# Substitutions in a minibinder against EutN

Our target is the ethanolamine utilization protein EutN, from the Terrabacteria group.

Target sequence: MIIAKVVGSIVATTKAEKLTGKKLLIVTPLDMKSIEEDGKPLVAIDTVGSGIGEVVLVVSGSSARQTEATTGVPVDAAIVGIVDQIEIQGNLTFSKGGS

Starting minibinder sequence: GTITFRPRKNPKNLANFLKILMKDAAKDYGVKDVKFKEKLSKSGRVKEIELTSSDGKIKITAKERIDNGKLEYVITVYDENGNVLFELIVIPPQ

Structure prediction before any mutation:
């Protein structure tokens, strides 16, 4: 599981019946300590209604296909929540409130 | 480290949602084979879920916690010696 930032969306004209009506977002993996980009962007199915600039929790592989919204959907990554805070060794490295 | 996050919708099956998180967290430690044990209240609310790896190197618990009258779930990853490696705090929508 990773944390990531939502940086874009995909408007896909897809014929896959399980993807119809699903929102696909582009997310960039983040390092938990620095909150800097830490990997290549990836496509994730949005199950929570996240928006550009939000920090999100992403599950991958078979876990991404086991949510209520993604069961039977051919995806490798799913957004499962919006991150409020990250704390590393007593230090707040991220807070959605902006402090 | 500790991550606090919110799903924007209540899952229809909270136990299954928590197991998805616990299993995905276990993969970060190279664990493939896991067993779950659940403890539910009389009403069926999740009180505790335990994940154990078959190799005994990782244990993960999801436990309910009441914080200022609000229900949360704390997912804690333990090594084989009982040291806390990671925490994930799940705050369901109110």
């Amino acid at each position: 599981m990773i944390i990531a930032k939502v940086v874009g969306s995909i408007v896909a004209t897809t014929k896959a019946e399980k993807l119809t009506g699903k929102k696909l977002l582009i997310v960039t993996p983040l390092d938990m300590k620095s909150i800097e980009e830490d990997g290549k962007p990836l496509v994730a199915i949005d199950t929570v209604g996240s928006g550009i600039g939000e920090v999100v929790l992403v599950v991958s592989g078979s876990s991404a296909r086991q949510t209520e919204a993604t069961t039977g959907v051919p995806v490798d990554a799913a957004i499962v929540g919006i991150v409020d805070q990250i704390e590393i060794q007593g230090n707040l490295t991220f807070s959605k409130g902006g402090s | 480290g500790t991550i606090t996050f919110r799903p924007r919708k209540n899952p229809k099956n909270l136990a299954n949602f928590l197991k998805i998180l616990m299993k995905d967290a276990a993969k970060d430690y190279g664990v493939k084979d896991v067993k779950f044990k659940e403890k539910l209240s009389k009403s069926g609310r999740v009180k505790e879920i335990e994940l154990t790896s078959s190799d005994g190197k990782i244990k993960i618990t999801a436990k309910e916690r009441i914080d200022n009258g609000k229900l949360e779930y704390v997912i804690t990853v333990y090594d084989e010696n009982g040291n806390v490696l990671f925490e994930l705090i799940v705050i369901p929508p109110q």

All structures and binding effects here are computed, and would need experiments to confirm them.

## Trial 1: F5D

We begin with F5D, in the binder's first strand, and the predicted effect is strongly negative. The phenylalanine rests against a nonpolar patch formed by the target's L57, V80, G81 and V83. With aspartate, the binder cannot be placed reliably, probably because burying a charge there is costly. The starting design remains our best so far, the incumbent.

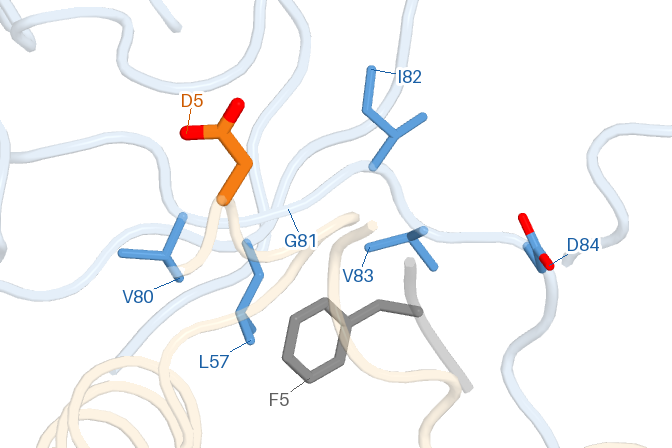
F5D laid onto the earlier design's pose, with the old side chain gray, the new one orange, and target residues including L57, V80 and V83 blue. The close-ups each come from a single predicted structure, whose polar contacts are dashed; a bond that most other predictions lack is treated as absent in the text.

## Trial 2: N16S

Next is N16S, in the binder's first helix, with a neutral predicted effect. The asparagine only grazes the target's Q66, and the shorter serine makes no lasting contact. There seems to be little to lose, and we keep N16.

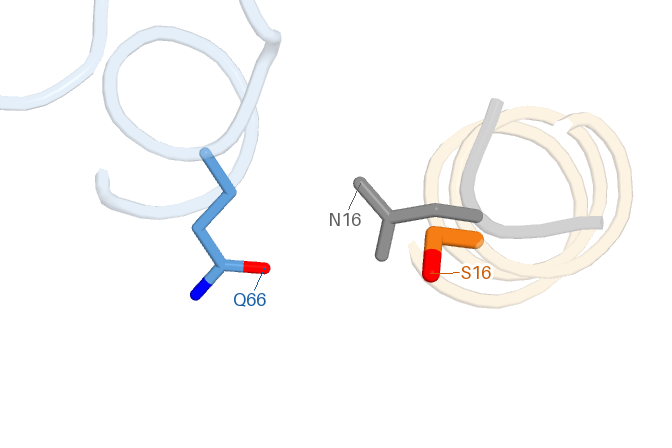
N16S beside the target's Q66.

## Trial 3: F5Y

For F5Y, the predicted effect is negative. Tyrosine adds just a hydroxyl to the ring that meets the target's nonpolar patch, yet no dependable binding arrangement emerges. That hydroxyl may lack either room or a hydrogen-bond partner. The incumbent stands.

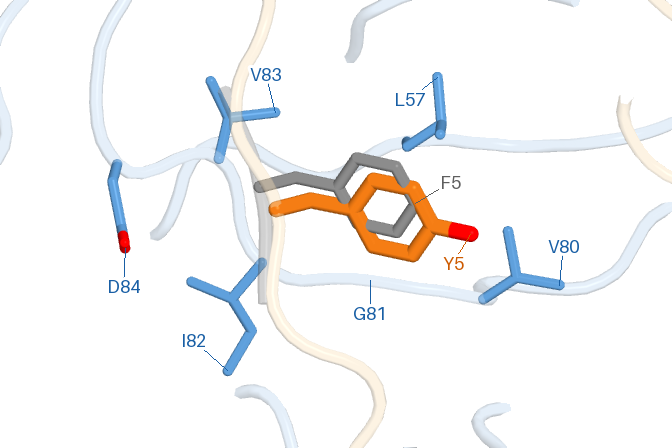
F5Y with target residues L57 and V80 through D84.

## Trial 4: D28F

Back on the helix, D28F has a negative predicted effect. The aspartate hydrogen-bonds to the backbone of the target's M1. A phenylalanine side chain cannot do that, which may be why this variant's placement is uncertain. We retain D28.

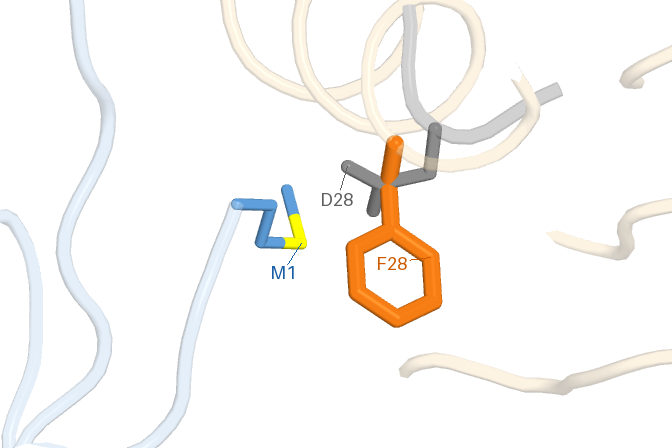
D28F near the target's M1.

## Trial 5: R8P

Now take R8P, in the loop after the binder's first strand: the predicted effect is positive. Arginine lies against the target's V48 and I82 and forms a salt bridge with its E54, but also sits near its positively charged K96. Proline keeps only the V48 contact, and elsewhere binder L88 loses touch with target L57.

So why the gain? Removing a charge repulsion may outweigh those losses, and proline might also steady the loop. R8P joins the incumbent.

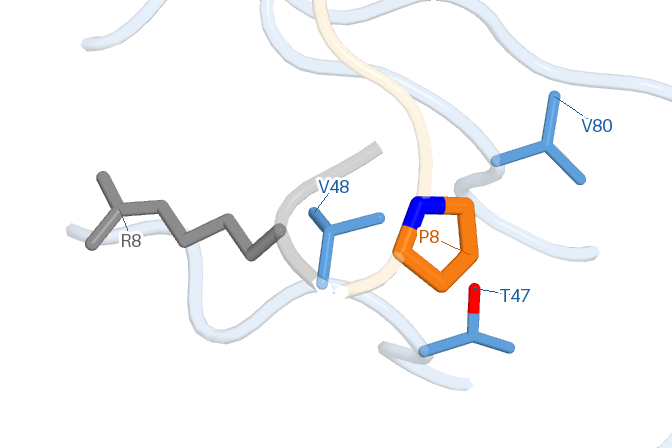
R8P, with the old binder laid onto the new pose, beside target residues T47, V48 and V80.

## Trial 6: F5Y

With P8 in place, F5Y comes up again, and its predicted effect is strongly negative. In this incumbent, phenylalanine meets the target's L57, G81 and V83, while tyrosine again leaves the complex poorly defined. The hydroxyl appears unwelcome in both backgrounds, so the substitution is dropped.

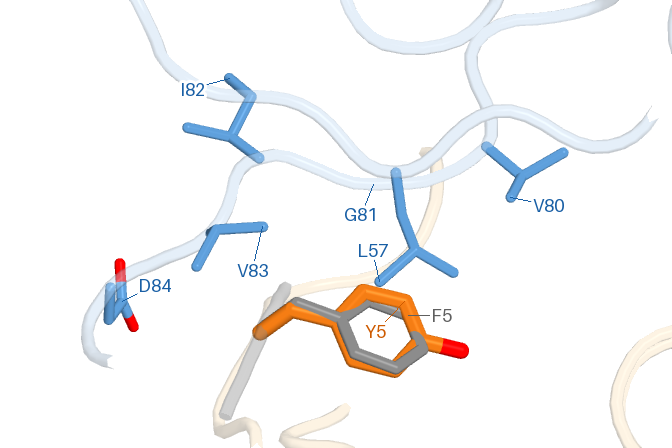
F5Y among target residues including L57, G81 and V83.

## Trial 7: T4N

One position earlier on the strand, T4N gives a negative predicted effect. The backbone hydrogen bonds to the target's D84 and Q85 survive, and asparagine even adds a hydrogen bond and packing with Q85. The contacts therefore don't explain the result. One possibility is that threonine, being beta-branched, favors the strand shape more than asparagine does. T4 stays.

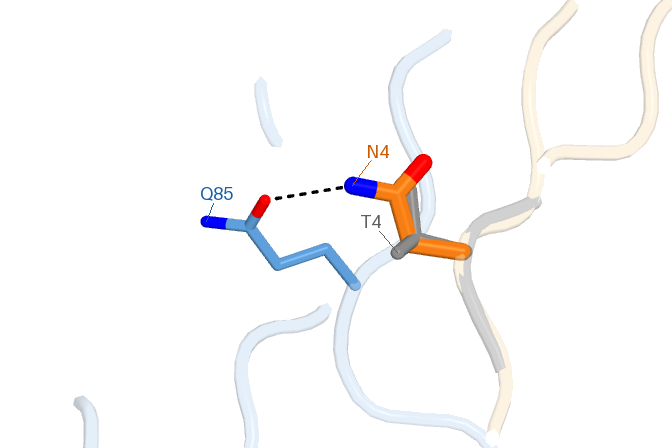
T4N next to the target's Q85.

## Trial 8: R6D

The predicted effect of R6D, a charge reversal on the same strand, is strongly negative. Arginine pairs its backbone with the target's I82, leans on I82 and D84, and forms a salt bridge with D84, though target K96 is close by. The aspartate variant finds no convincing placement. Most likely, attraction to D84 has turned into repulsion, and we keep R6.

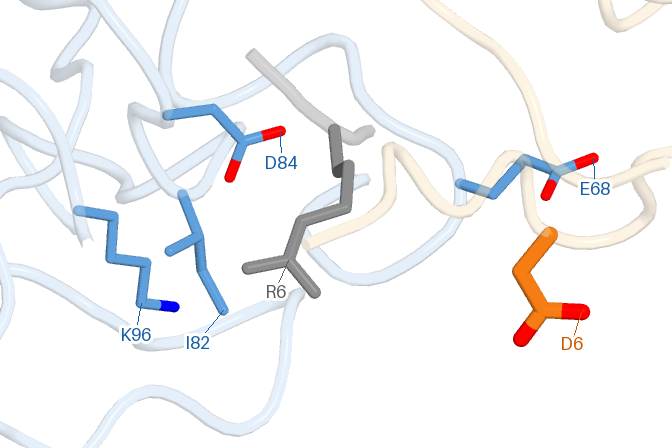
R6D laid onto the earlier design's pose, with target residues E68, I82, D84 and K96.

## Trial 9: D24W

D24W, on the helix, also has a strongly negative predicted effect. The aspartate nestles against the target's M1, V59 and S63, hydrogen-bonding to S63 and to the backbone of M1 and S60. Tryptophan touches V59, S63 and V80 on the target but makes none of those bonds.

The losses spread: binder I3, F17 and I20 let go of target I86, V80 and S63, respectively. This suggests that a bulky ring both removes a polar anchor and shifts the binder. The incumbent is unchanged.

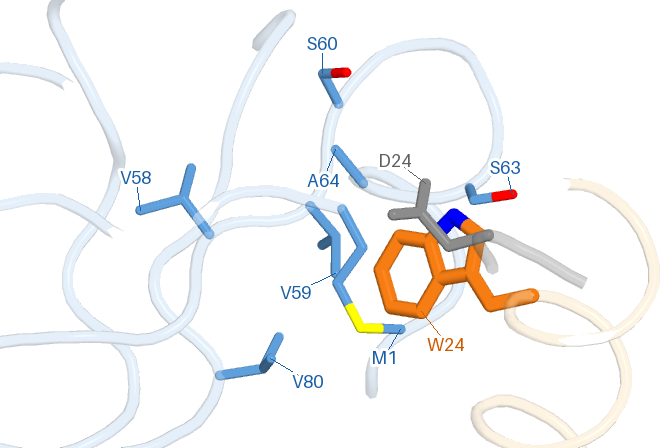
D24W amid target residues including M1, V59, S60, S63 and V80.

## Trial 10: F5W

With F5W, we get a large negative predicted effect. Where phenylalanine fits against the target's L57, G81 and V83, tryptophan yields no trustworthy complex. Together with the tyrosine results, this hints that space here is limited. We set it aside.

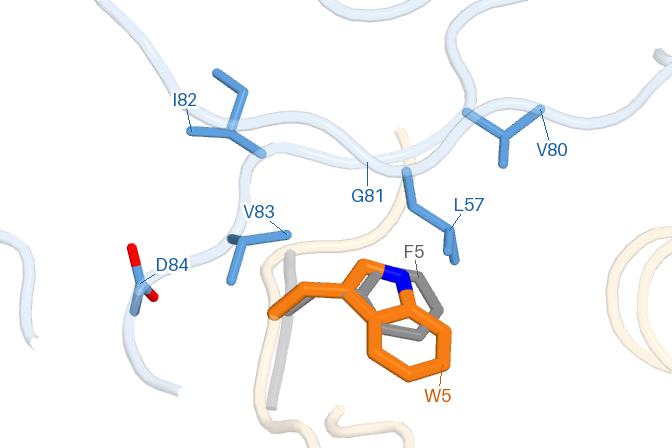
F5W with the target's L57 and V80 through D84.

## Trial 11: K27G

K27G removes a side chain from the helix, and the predicted effect is neutral. The lysine's hydrogen bond to the backbone of target S60 disappears, glycine offers no stable replacement, and binder I20 loses contact with target S63. That bond seems dispensable, perhaps because water competes well for it. With nothing gained, K27 remains.

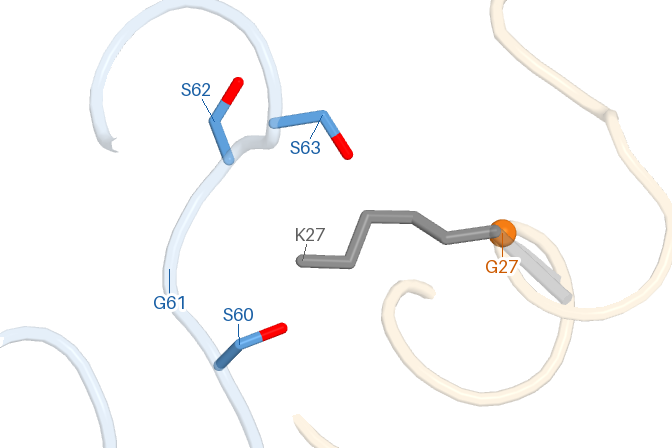
K27G near target residues S60 through S63.

## Trial 12: K23M

A helical turn away, K23M makes essentially no predicted difference. Lysine only brushes the target's Q66, and methionine finds no consistent partner. Meanwhile, binder K27 trades its bond to the target's S60 backbone for bonds to S62 and S63. Position 23 looks peripheral, and the incumbent holds.

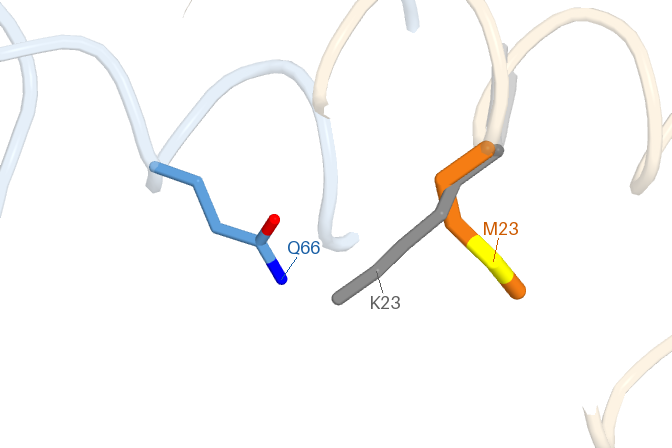
K23M beside the target's Q66.

## Trial 13: F5M

We return to the strand with F5M, whose predicted effect is positive. Methionine keeps the contacts with the target's L57 and G81, gives up V83, and binder L88 regains its contact with target L57.

Methionine is nonpolar like phenylalanine, but slimmer and more flexible. It may settle into a tight space more easily while letting its neighbors pack, which would also fit the results for aspartate, tyrosine and tryptophan. The incumbent now carries F5M/R8P.

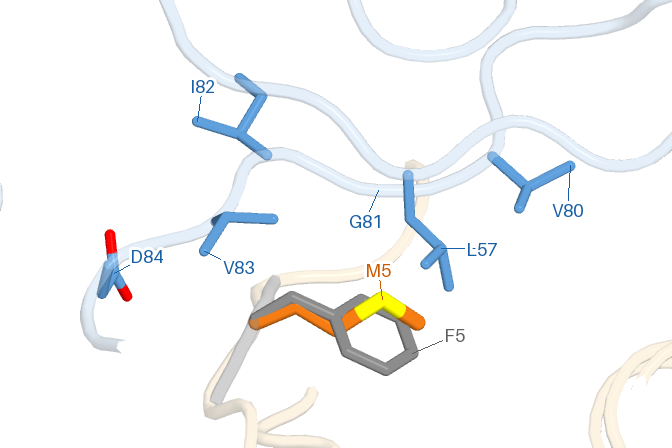
F5M among target residues including L57, G81 and V83.

## Trial 14: P11L

In the loop leading to the helix, P11L brings a positive predicted effect. Proline has no persistent contact with the target, whereas leucine reaches its E68, plausibly along the nonpolar stem of the glutamate. Binder M5 also shifts from target L57 to V83. The benefit could come from the added packing or from freeing the loop's backbone. We carry F5M/R8P/P11L forward.

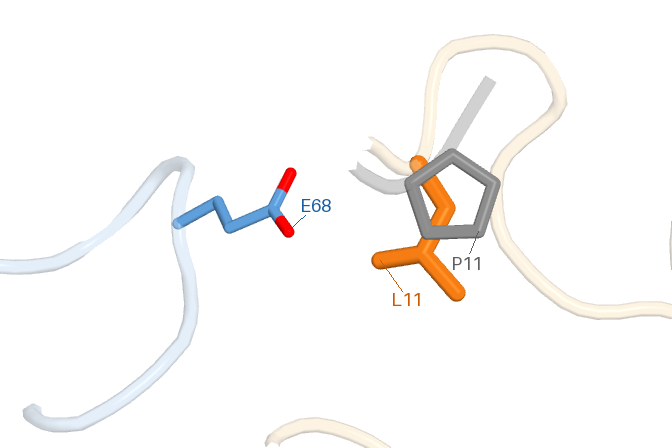
P11L next to the target's E68.

## Trial 15: A25L

For A25L, on the helix, the predicted effect is neutral. Both alanine and leucine touch the target's M1. Binder M5 recovers target L57, but binder L11 leaves target E68, and binder D24 loses its bond to the target's S60 backbone. The extra bulk seems merely to redistribute contacts, so A25 stays.

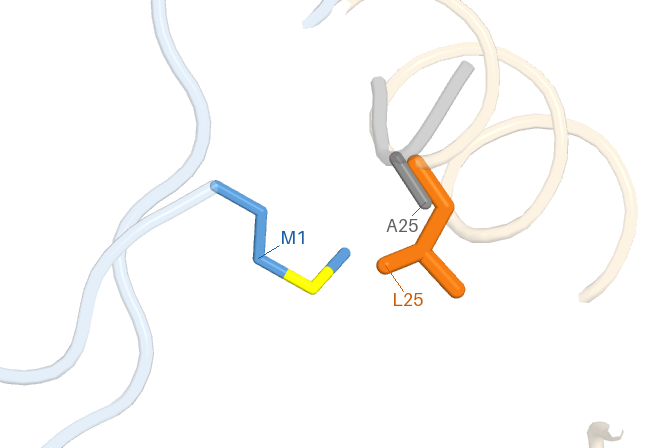
A25L near the target's M1.

## Trial 16: I20V

Shortening a helix side chain with I20V has no appreciable predicted effect. Isoleucine spans the target's S63, Q66 and T67. Valine keeps S63 and Q66, while binder L21 picks up target V80. A slightly smaller nonpolar residue appears adequate, though it does not displace the incumbent.

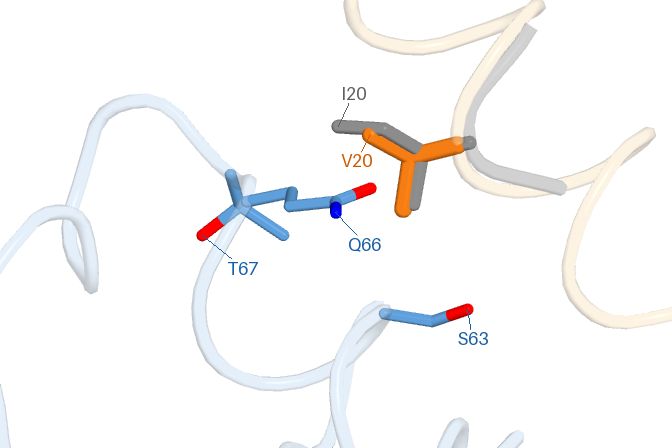
I20V with target residues S63, Q66 and T67.

## Trial 17: T4I

On the first strand, T4I is neutral in its predicted effect. Isoleucine preserves the backbone pairing with the target's D84 and Q85 and adds packing against Q85. Binder R6 gains packing with target I82, while binder M5 loses target V83. Isoleucine and threonine are both beta-branched, unlike asparagine, which supports the idea that strand preference matters here. We keep T4.

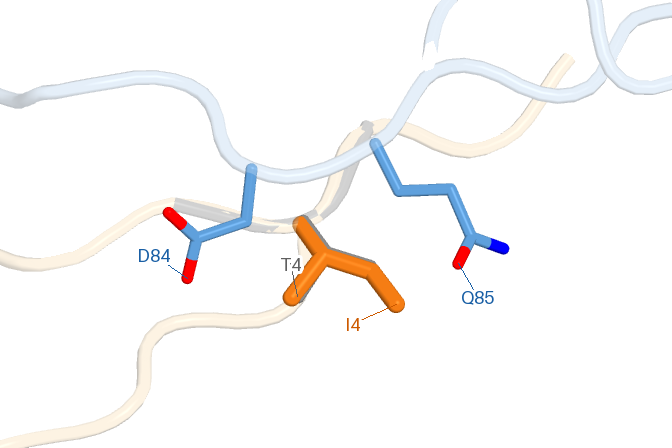
T4I beside the target's D84 and Q85.

## Trial 18: P8N

The loop substitution P8N likewise has a neutral predicted effect. Proline sits against the target's T47 and V48, whereas asparagine hydrogen-bonds to the T47 backbone. Among several shifts elsewhere, binder M5 swaps target V83 for L57, and binder R6 is no longer close to target K96.

Since asparagine does about as well, the earlier gain probably owes more to removing arginine than to proline's rigidity. The incumbent keeps P8.

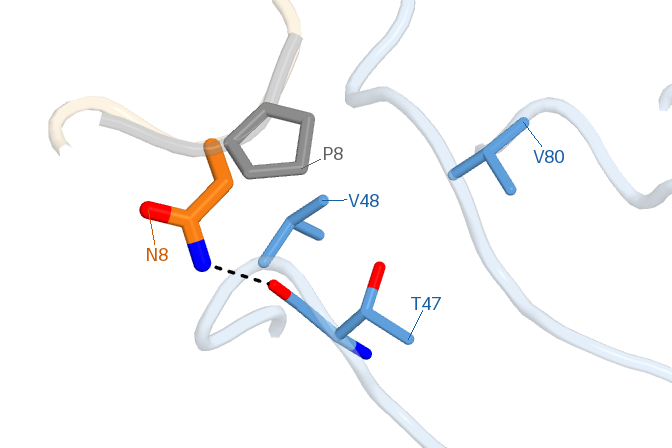
P8N with target residues T47, V48 and V80.

## Trial 19: L88M

In the binder's sixth strand, L88M has a negligible predicted effect. Either side chain lies against the target's M1 and L57. Binder M5 loses target G81 and V83, and binder L11 loses target E68, without an evident cost. Individual packing contacts are thus an imperfect guide to the outcome. L88 is retained.

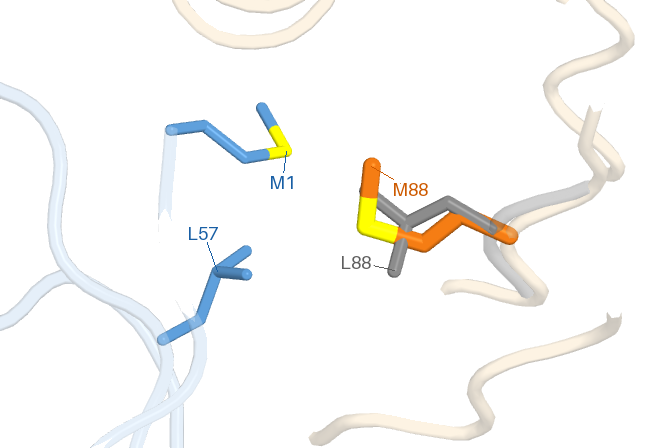
L88M near the target's M1 and L57.

## The final design: F5M/R8P/P11L

The best design in the series carries F5M/R8P/P11L. Relative to the start, the combined predicted effect is strongly positive, and the interface is modelled with confidence.

Final sequence: GTITMRPPKNLKNLANFLKILMKDAAKDYGVKDVKFKEKLSKSGRVKEIELTSSDGKIKITAKERIDNGKLEYVITVYDENGNVLFELIVIPPQ

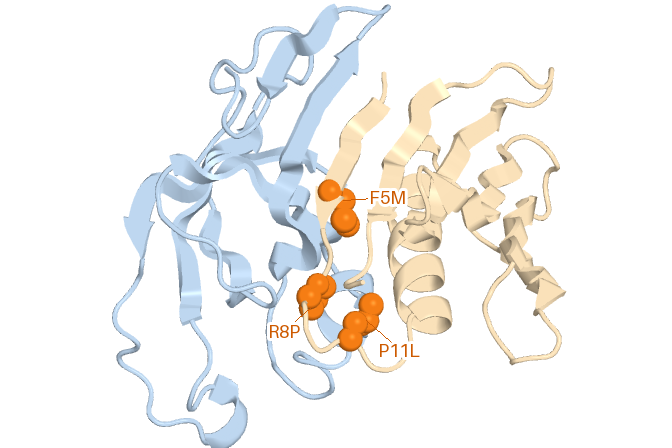
The whole final complex, with the target pale blue, the binder pale orange, and the F5M/R8P/P11L side chains as orange spheres.

So what does EutN want from a binder? First, the predictions favor a strand whose backbone, at binder positions 2, 4 and 6, pairs with the target's I82, D84, Q85 and E87. Along it, binder I3 covers the target's M32, V83 and I86. Position 4 does best with a beta-branched residue, position 5 with a flexible, nonpolar methionine, and position 6 with arginine facing target D84.

Second, they favor a helix anchored by a small hydrogen-bond acceptor, binder D24, against the target's M1, S60 and S63. The binder's F17, I20, L21, A25 and L88 supply nonpolar packing around it, with some latitude at positions 20, 25 and 88. In the connecting loop, an uncharged proline or asparagine is preferred at position 8, and leucine at position 11. The substitutions tried at 16, 23 and 27 matter little.

Finally, the predictions argue against aspartate or a ring larger than phenylalanine's at binder position 5, asparagine at 4, a negative charge at 6, arginine at 8, and bulky aromatics in place of the aspartates at 24 and 28.